# Mutating a nanobody against an Hsp90 activator homologue

The target is a bacterial Activator of Hsp90 ATPase homologue 1/2-like C-terminal domain-containing protein.

Target sequence: MDRITVKTSVQADINTVWNYWTKPEHITNWNFATDEWCCPRAENNLQPNKKFSWRMEAKDGSMGFDFEGTYDKIVEKELISYKMSDGRKVDIEFTQNGNEIQVSETFDAEGKNTDEQQRAGWQAILENFKKYVESE

Starting nanobody, numbered sequentially along the chain: EVQLVESGGGLVQAGGSLRLSCAASGFTFSLSLMYWYRQAPGKQRVVVASINSGGSTEYSNSVKGRFTISRDNAKNTVYLQMNSLKPEDTAVYYCARLYGDYAVPSLHWGQGTQVTVSS

Here is the predicted structure of the unmutated complex.
Amino acid sequence: MDRITVKTSVQADINTVWNYWTKPEHITNWNFATDEWCCPRAENNLQPNKKFSWRMEAKDGSMGFDFEGTYDKIVEKELISYKMSDGRKVDIEFTQNGNEIQVSETFDAEGKNTDEQQRAGWQAILENFKKYVESE
Amino acid sequence: EVQLVESGGGLVQAGGSLRLSCAASGFTFSLSLMYWYRQAPGKQRVVVASINSGGSTEYSNSVKGRFTISRDNAKNTVYLQMNSLKPEDTAVYYCARLYGDYAVPSLHWGQGTQVTVSS
Repeated sequence: MDRITVKTSVQADINTVWNYWTKPEHITNWNFATDEWCCPRAENNLQPNKKFSWRMEAKDGSMGFDFEGTYDKIVEKELISYKMSDGRKVDIEFTQNGNEIQVSETFDAEGKNTDEQQRAGWQAILENFKKYVESE
Repeated sequence: EVQLVESGGGLVQAGGSLRLSCAASGFTFSLSLMYWYRQAPGKQRVVVASINSGGSTEYSNSVKGRFTISRDNAKNTVYLQMNSLKPEDTAVYYCARLYGDYAVPSLHWGQGTQVTVSS
């Protein structure tokens, strides 16, 4: 299965980046690719073998679903690994680079959308995270 | 190669019942998230009900208690049991399947089946 990596650099300390990535009250503010979508609720039990569930909704009411996964490995402020409900793996790495934190996501590609579409979508969410963290 | 074929629509009196069926092929049905949508004349297509691979269901407020979505994984079929039908339920009903990524969600659509509820 092909793997795709997206990354961004966030001008904030690691404690802030980690908290904003992992806390449900923050996740709901950035976890969507475009302004036509929202994440109205999130549940996140950040422990190995525990689950998360992020509600994804189109604002016009045309579509909604729960994006769910199970955590495999968590190294606080360094690494989060999980599997999506279909078994595809995701690895998220947090790396200090000077006064910035690089956030890198590597995920197994799905076979329906092109790799370019998937990269653009995952990158857009990641850029939304950057914008949210840095506006605070 | 994905096909969703709806059936069971028709003309029914208010208060009556209909059962819609959607025969699916071209994907792993047992792992899929399936929907029924409807489109009333002059309105946009809206979700009515959904059922995930584990059998959990969700309904729009306008149909709760009257409509039941179910699936039969052995027959690759999703159903919509519609009871206590009202003229407001008149619409083309579409079966849909979620595909794509968390960041790029998309739907495969069936061709639709007409439901007309007369008063």

All structures and binding effects described here are computational predictions, not measurements.

1. The bottom line on alanine 103 to tryptophan is poorer predicted binding. In the starting design, which serves as the parent, Ala103 sits in the binder's CDR3 loop and rests against Gly121 and Trp122 on a target helix. The mutant cannot be placed reliably on the target, perhaps because an indole ring needs far more room than a methyl group. Alanine stays.

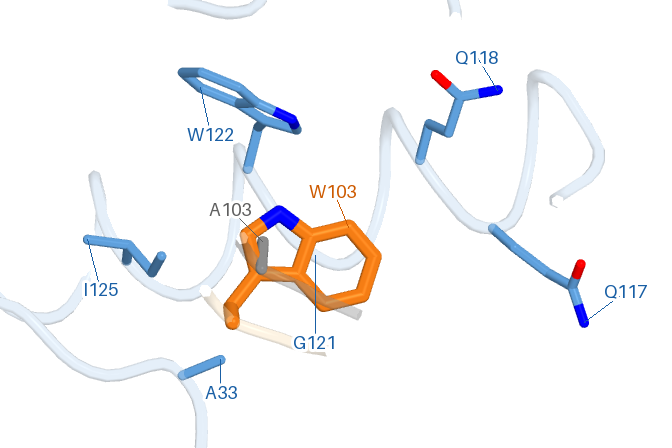
Alanine 103 to tryptophan near target Gly121, Trp122 and Ile125, with the old side chain gray, the new one orange and target residues blue. In every panel, a dashed line is a polar contact in that particular model; the text goes by what most predictions agree on, which may be fewer bonds.

2. Introduced into the parent, leucine 107 to proline produces a loss in predicted binding. Leu107, late in CDR3, makes a hydrophobic contact with the target's Met63, and with proline the binding arrangement becomes uncertain. Proline has less reach and restricts the backbone, either of which could unsettle the loop. The mutation is dropped.

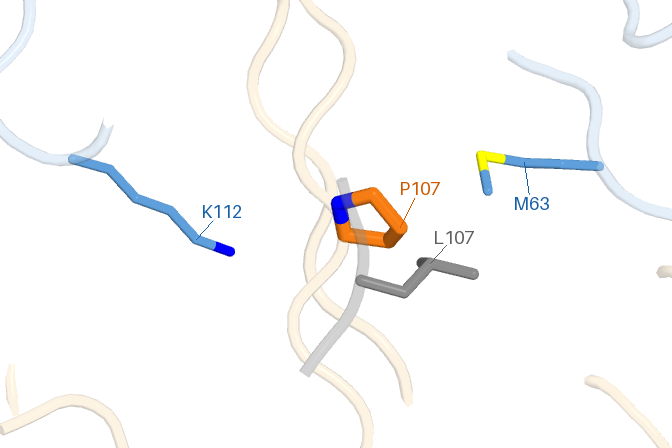
Leucine 107 to proline, with target Met63 and Lys112.

3. Changing tyrosine 99 to asparagine is expected to make the nanobody bind about as well as before. Both side chains lie against Lys112 in a target loop, which suggests that this CDR3 contact does not need an aromatic ring. With nothing gained, the parent keeps Tyr99.

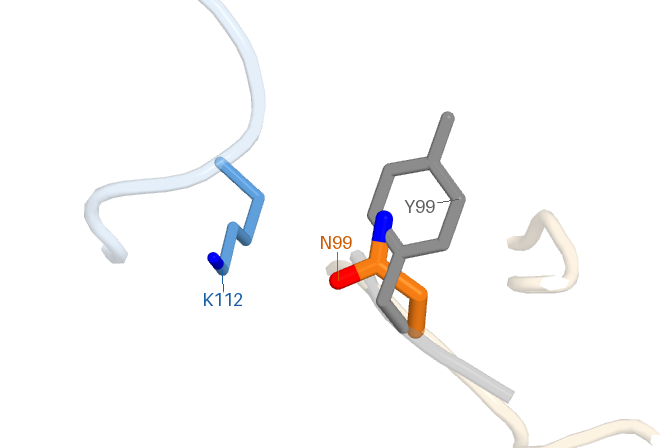
Tyrosine 99 to asparagine, beside target Lys112.

4. For glycine 54 to arginine together with serine 106 to aspartate, the upshot is improved predicted binding. Gly54 in CDR2 has no consistent partner, whereas Arg54 forms a salt bridge with Glu68 on a target strand. In CDR3, residue 106 only grazes the target's Asn113, before and after. The new charge pair is the more obvious explanation, but neither mutation is tested alone, so the credit cannot be assigned. This double mutant becomes the parent.

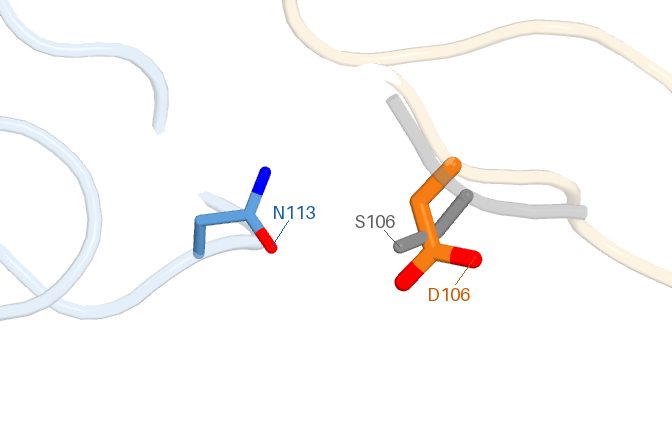
Serine 106 to aspartate, beside target Asn113.

5. Placed in the new parent, alanine 103 to glutamine brings a large loss in predicted binding. Alanine's fit against the target's Gly121 and Trp122 gives way to a complex that cannot be modelled with confidence. Flexible, polar glutamine has little in common with tryptophan beyond being larger than alanine, so limited space is the likely problem. The parent is unchanged.

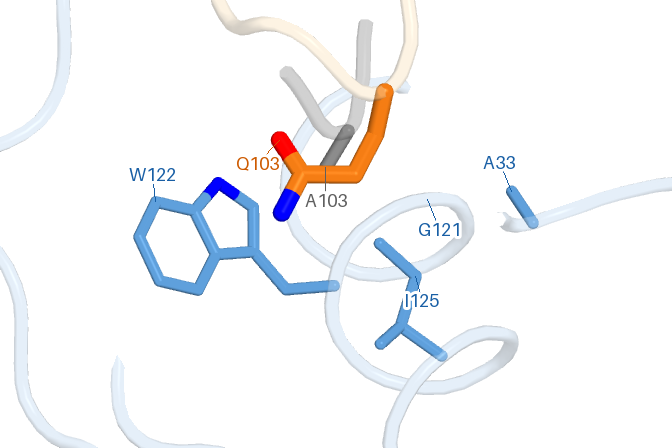
Alanine 103 to glutamine, with target Ala33, Gly121, Trp122 and Ile125.

6. Mutating valine 104 to serine makes the nanobody a worse binder in the prediction. Val104 in CDR3 leans on the target's Asn113, while the smaller serine only skims Asn113, Gln117 and Gly121. The neighbours change too: the binder's Gly100 loses a backbone hydrogen bond to target Arg88, its Asp101 loses contact with target Phe67, and its Tyr102 trades packing against target Asn31 for a hydrogen bond. Valine may help seat this whole stretch of the loop, and it is retained.

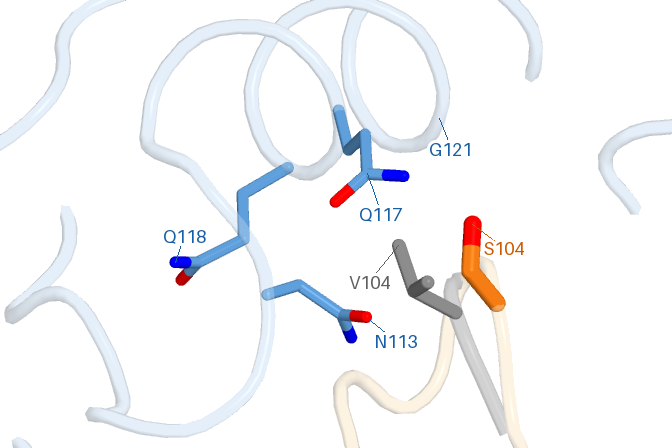
Valine 104 to serine, with target Asn113, Gln117, Gln118 and Gly121.

7. The verdict on glycine 100 to glutamate plus tyrosine 102 to phenylalanine is much poorer predicted binding. In the parent, the Gly100 backbone bonds to target Arg88, and Tyr102 occupies a largely hydrophobic pocket formed by the target's Asn31, Trp54, Met56, Phe67, Trp122 and Ile125. The mutant yields no dependable structure to compare. Adding a charged side chain to glycine is a bigger change than removing a hydroxyl, but this pair alone cannot show which is responsible. The parent stands.

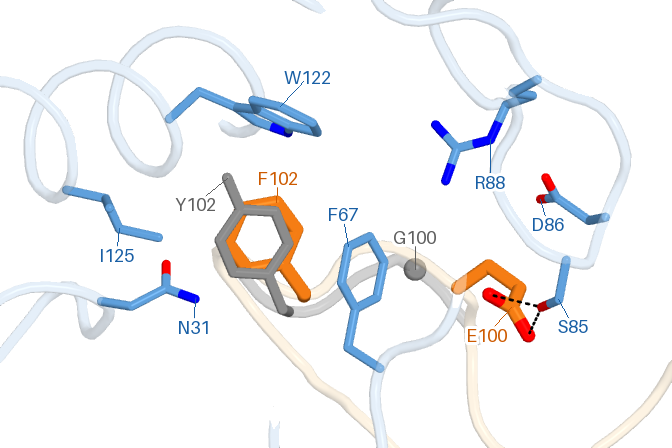
Glycine 100 to glutamate and tyrosine 102 to phenylalanine, with target Asn31, Phe67, Asp86, Arg88 and Trp122.

8. Built into the parent, valine 104 to proline causes a steep fall in computed binding. Proline touches Gln117 on the target helix in place of valine's contact with target Asn113. That swap hardly explains so large a loss, though proline's constrained backbone and missing amide hydrogen may suit the loop poorly. Val104 remains.

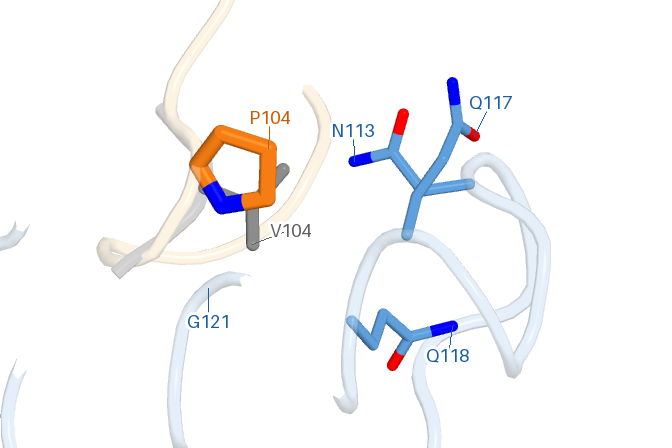
Valine 104 to proline, with target Asn113, Gln117, Gln118 and Gly121.

9. With arginine 54 to histidine and tyrosine 102 to asparagine, the nanobody is predicted to bind worse. His54 touches and hydrogen-bonds to target Lys51, but the salt bridge to Glu68 is gone. Asn102 hydrogen-bonds to target Asn31 and still meets Trp54, Met56 and Phe67, yet no longer reaches Trp122 or Ile125. Elsewhere, the binder's Tyr35 replaces its Leu33 against target Phe65, and its Tyr37 and Gly100 lose their hydrogen bonds to target Ser62 and Arg88, respectively. Both the lost charge pair and a less filled pocket could contribute, and neither mutation is kept.

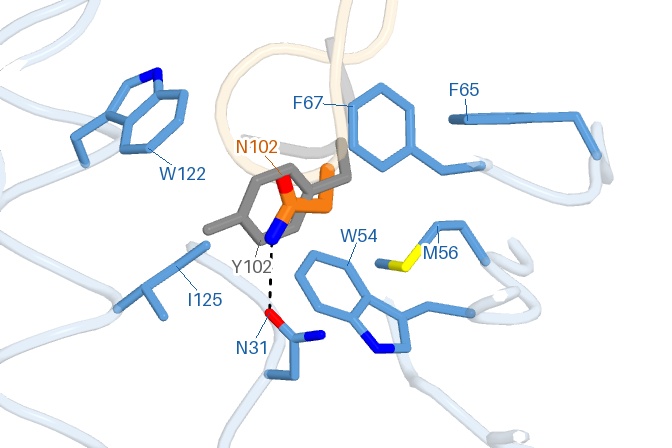
Tyrosine 102 to asparagine, with target Asn31, Trp54, Met56, Phe67 and Trp122.

10. The net result of tyrosine 99 to glutamate is essentially unaffected predicted binding. Glu99 keeps the contact with target Lys112 and adds a salt bridge to it. The attraction may be offset by the cost of drawing charged groups away from water, a reminder that a new salt bridge need not pay off. Tyr99 stays.

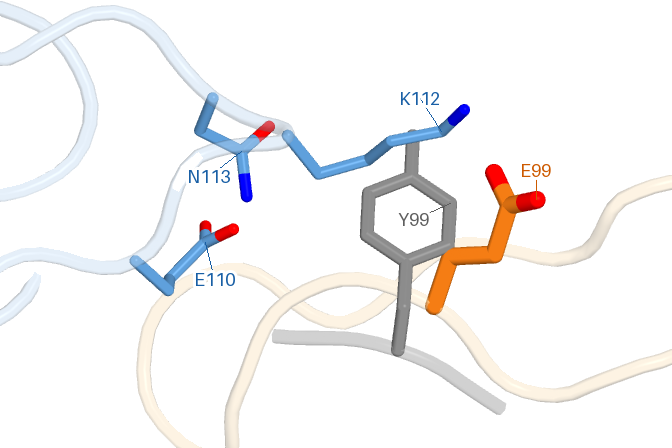
Tyrosine 99 to glutamate, with target Glu110, Lys112 and Asn113.

11. Introduced into the parent, proline 105 to serine produces a gain in predicted binding. Pro105 in CDR3 lies against the target's Trp37 and Phe65. Serine keeps only the Phe65 contact, while the binder's Tyr99 now also reaches target Asn113. Since the mutated residue itself touches less, the benefit may come from a freer backbone that lets the loop settle. This mutant is the new parent.

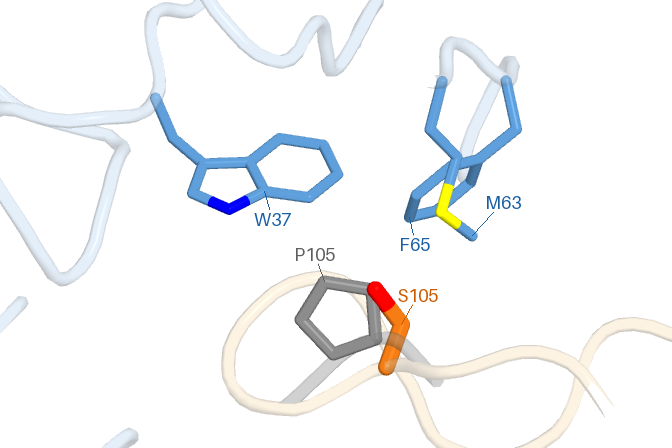
Proline 105 to serine, with target Trp37, Met63 and Phe65.

12. Switching serine 105 to lysine is expected to make the nanobody bind far worse. Serine sits against target Phe65, whereas the lysine mutant finds no trustworthy placement. A long, charged side chain is probably hard to accommodate among the aromatic and methionine residues on this part of the target. Ser105 is kept.

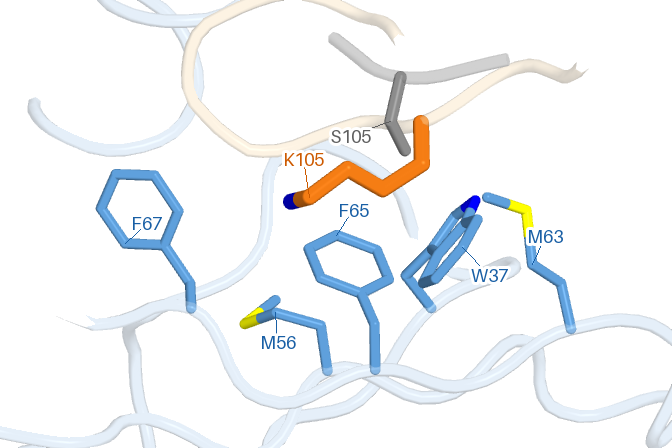
Serine 105 to lysine, laid onto the parent's pose, with target Trp37, Met56, Met63, Phe65 and Phe67.

13. Taken together, glycine 100 to tryptophan and alanine 103 to isoleucine come down to much poorer predicted binding. The parent's small residues allow a backbone hydrogen bond to target Arg88 and a close approach to Gly121 and Trp122. With both enlarged, it is unclear how the nanobody would dock. Crowding would fit the earlier mutants at these positions, though the effects cannot be separated here. Both mutations are discarded.

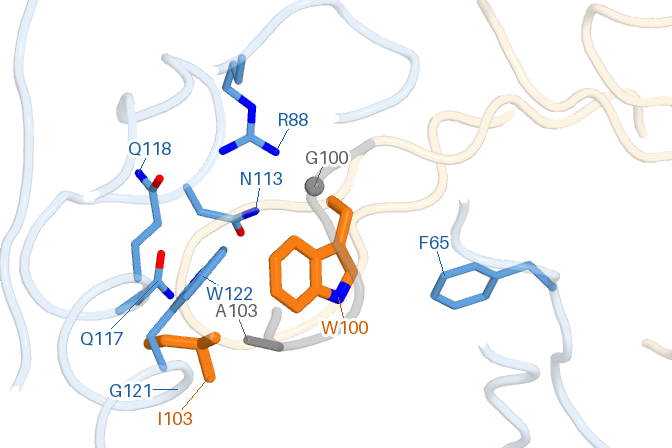
Glycine 100 to tryptophan and alanine 103 to isoleucine, laid onto the parent's pose, with target Arg88, Gly121 and Trp122.

14. In the same parent, aspartate 101 to tyrosine leads to a loss in modelled binding. Asp101 in CDR3 forms a salt bridge with target Arg88, hydrogen-bonds to Trp122 and nestles against that residue and Phe67. The mutant docks differently, with Tyr101 against the target's Trp37, Met56, Phe65, Phe67 and Ile125. These hydrophobic contacts apparently do not make up for the polar interactions that help position the loop. Aspartate stays.

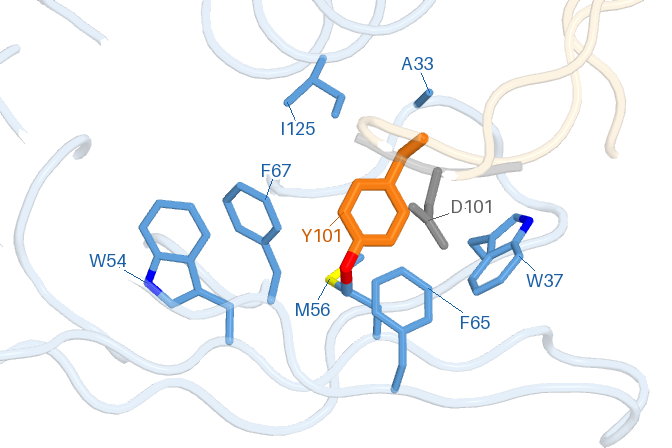
Aspartate 101 to tyrosine, with the parent laid onto the new pose near target Trp37, Met56, Phe65, Phe67 and Ile125.

15. On its own, tyrosine 102 to phenylalanine makes the nanobody a better predicted binder. Phe102 keeps the same target neighbours: Asn31, Trp54, Met56, Phe67, Trp122 and Ile125. Tyrosine hydrogen-bonds to Asn31 in the starting design but not in this parent, so removing its hydroxyl may avoid burying an unpaired polar group. The result also points to glutamate 100 as the trouble in mutant 7, although that mutant still had Pro105. Phe102 is carried forward.

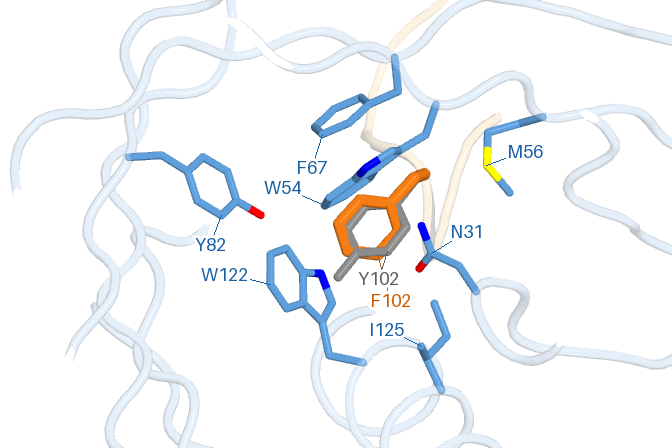
Tyrosine 102 to phenylalanine, with target Asn31, Trp54, Met56, Phe67, Tyr82, Trp122 and Ile125.

16. The bottom line on phenylalanine 102 to valine is far poorer predicted binding. The ring spans the target's pocket from Trp54, Met56 and Phe67 on the strands to Trp122 and Ile125 on the helix, and without it no convincing complex emerges. Valine is hydrophobic too, but presumably too short to bridge that space. The parent keeps Phe102.

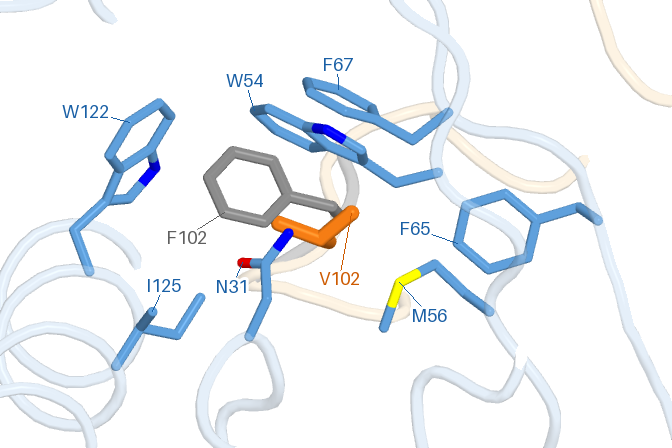
Phenylalanine 102 to valine, with target Trp54, Met56, Phe67, Trp122 and Ile125.

The best design is mutant 15, which combines glycine 54 to arginine, tyrosine 102 to phenylalanine, proline 105 to serine and serine 106 to aspartate. It is predicted to bind far better than the starting nanobody, and its interface is modelled with confidence.

Final sequence: EVQLVESGGGLVQAGGSLRLSCAASGFTFSLSLMYWYRQAPGKQRVVVASINSRGSTEYSNSVKGRFTISRDNAKNTVYLQMNSLKPEDTAVYYCARLYGDFAVSDLHWGQGTQVTVSS

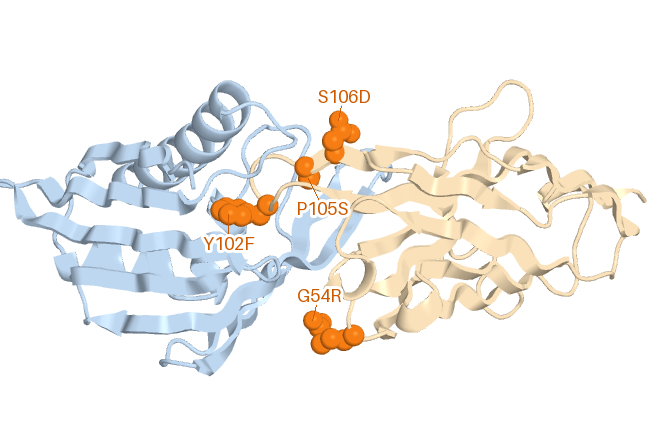
The final complex, with the target pale blue, the binder pale orange and side chains that differ from the start as orange spheres.

For this target, the predictions favor a binder anchored by the middle of CDR3. Position 102 does best with an aromatic ring in the hydrophobic pocket, phenylalanine ahead of tyrosine, and position 101 with an aspartate paired to target Arg88 and Trp122. Around them, the preferred residues are compact: glycine at 100, alanine at 103 against the helix, valine at 104 and serine at 105. Position 99 is more forgiving, accepting tyrosine, asparagine or glutamate about equally.

Arg54, which reaches target Glu68, is favored in combination with Asp106. Along the target's edge from Ser62 to Phe65, the binder's Tyr35 and Tyr37 supply hydrogen bonds to the backbone and its Leu33, Leu98 and Leu107 supply hydrophobic contacts, while its Glu58 pairs with target Arg55. Of these supporting residues only Leu107 is mutated, so the importance of the rest is untested.

The predictions argue against enlarging 103, and probably 100, and against shrinking 102. They also disfavor tyrosine at 101, serine at 104, lysine at 105 and proline at 104, 105 or 107.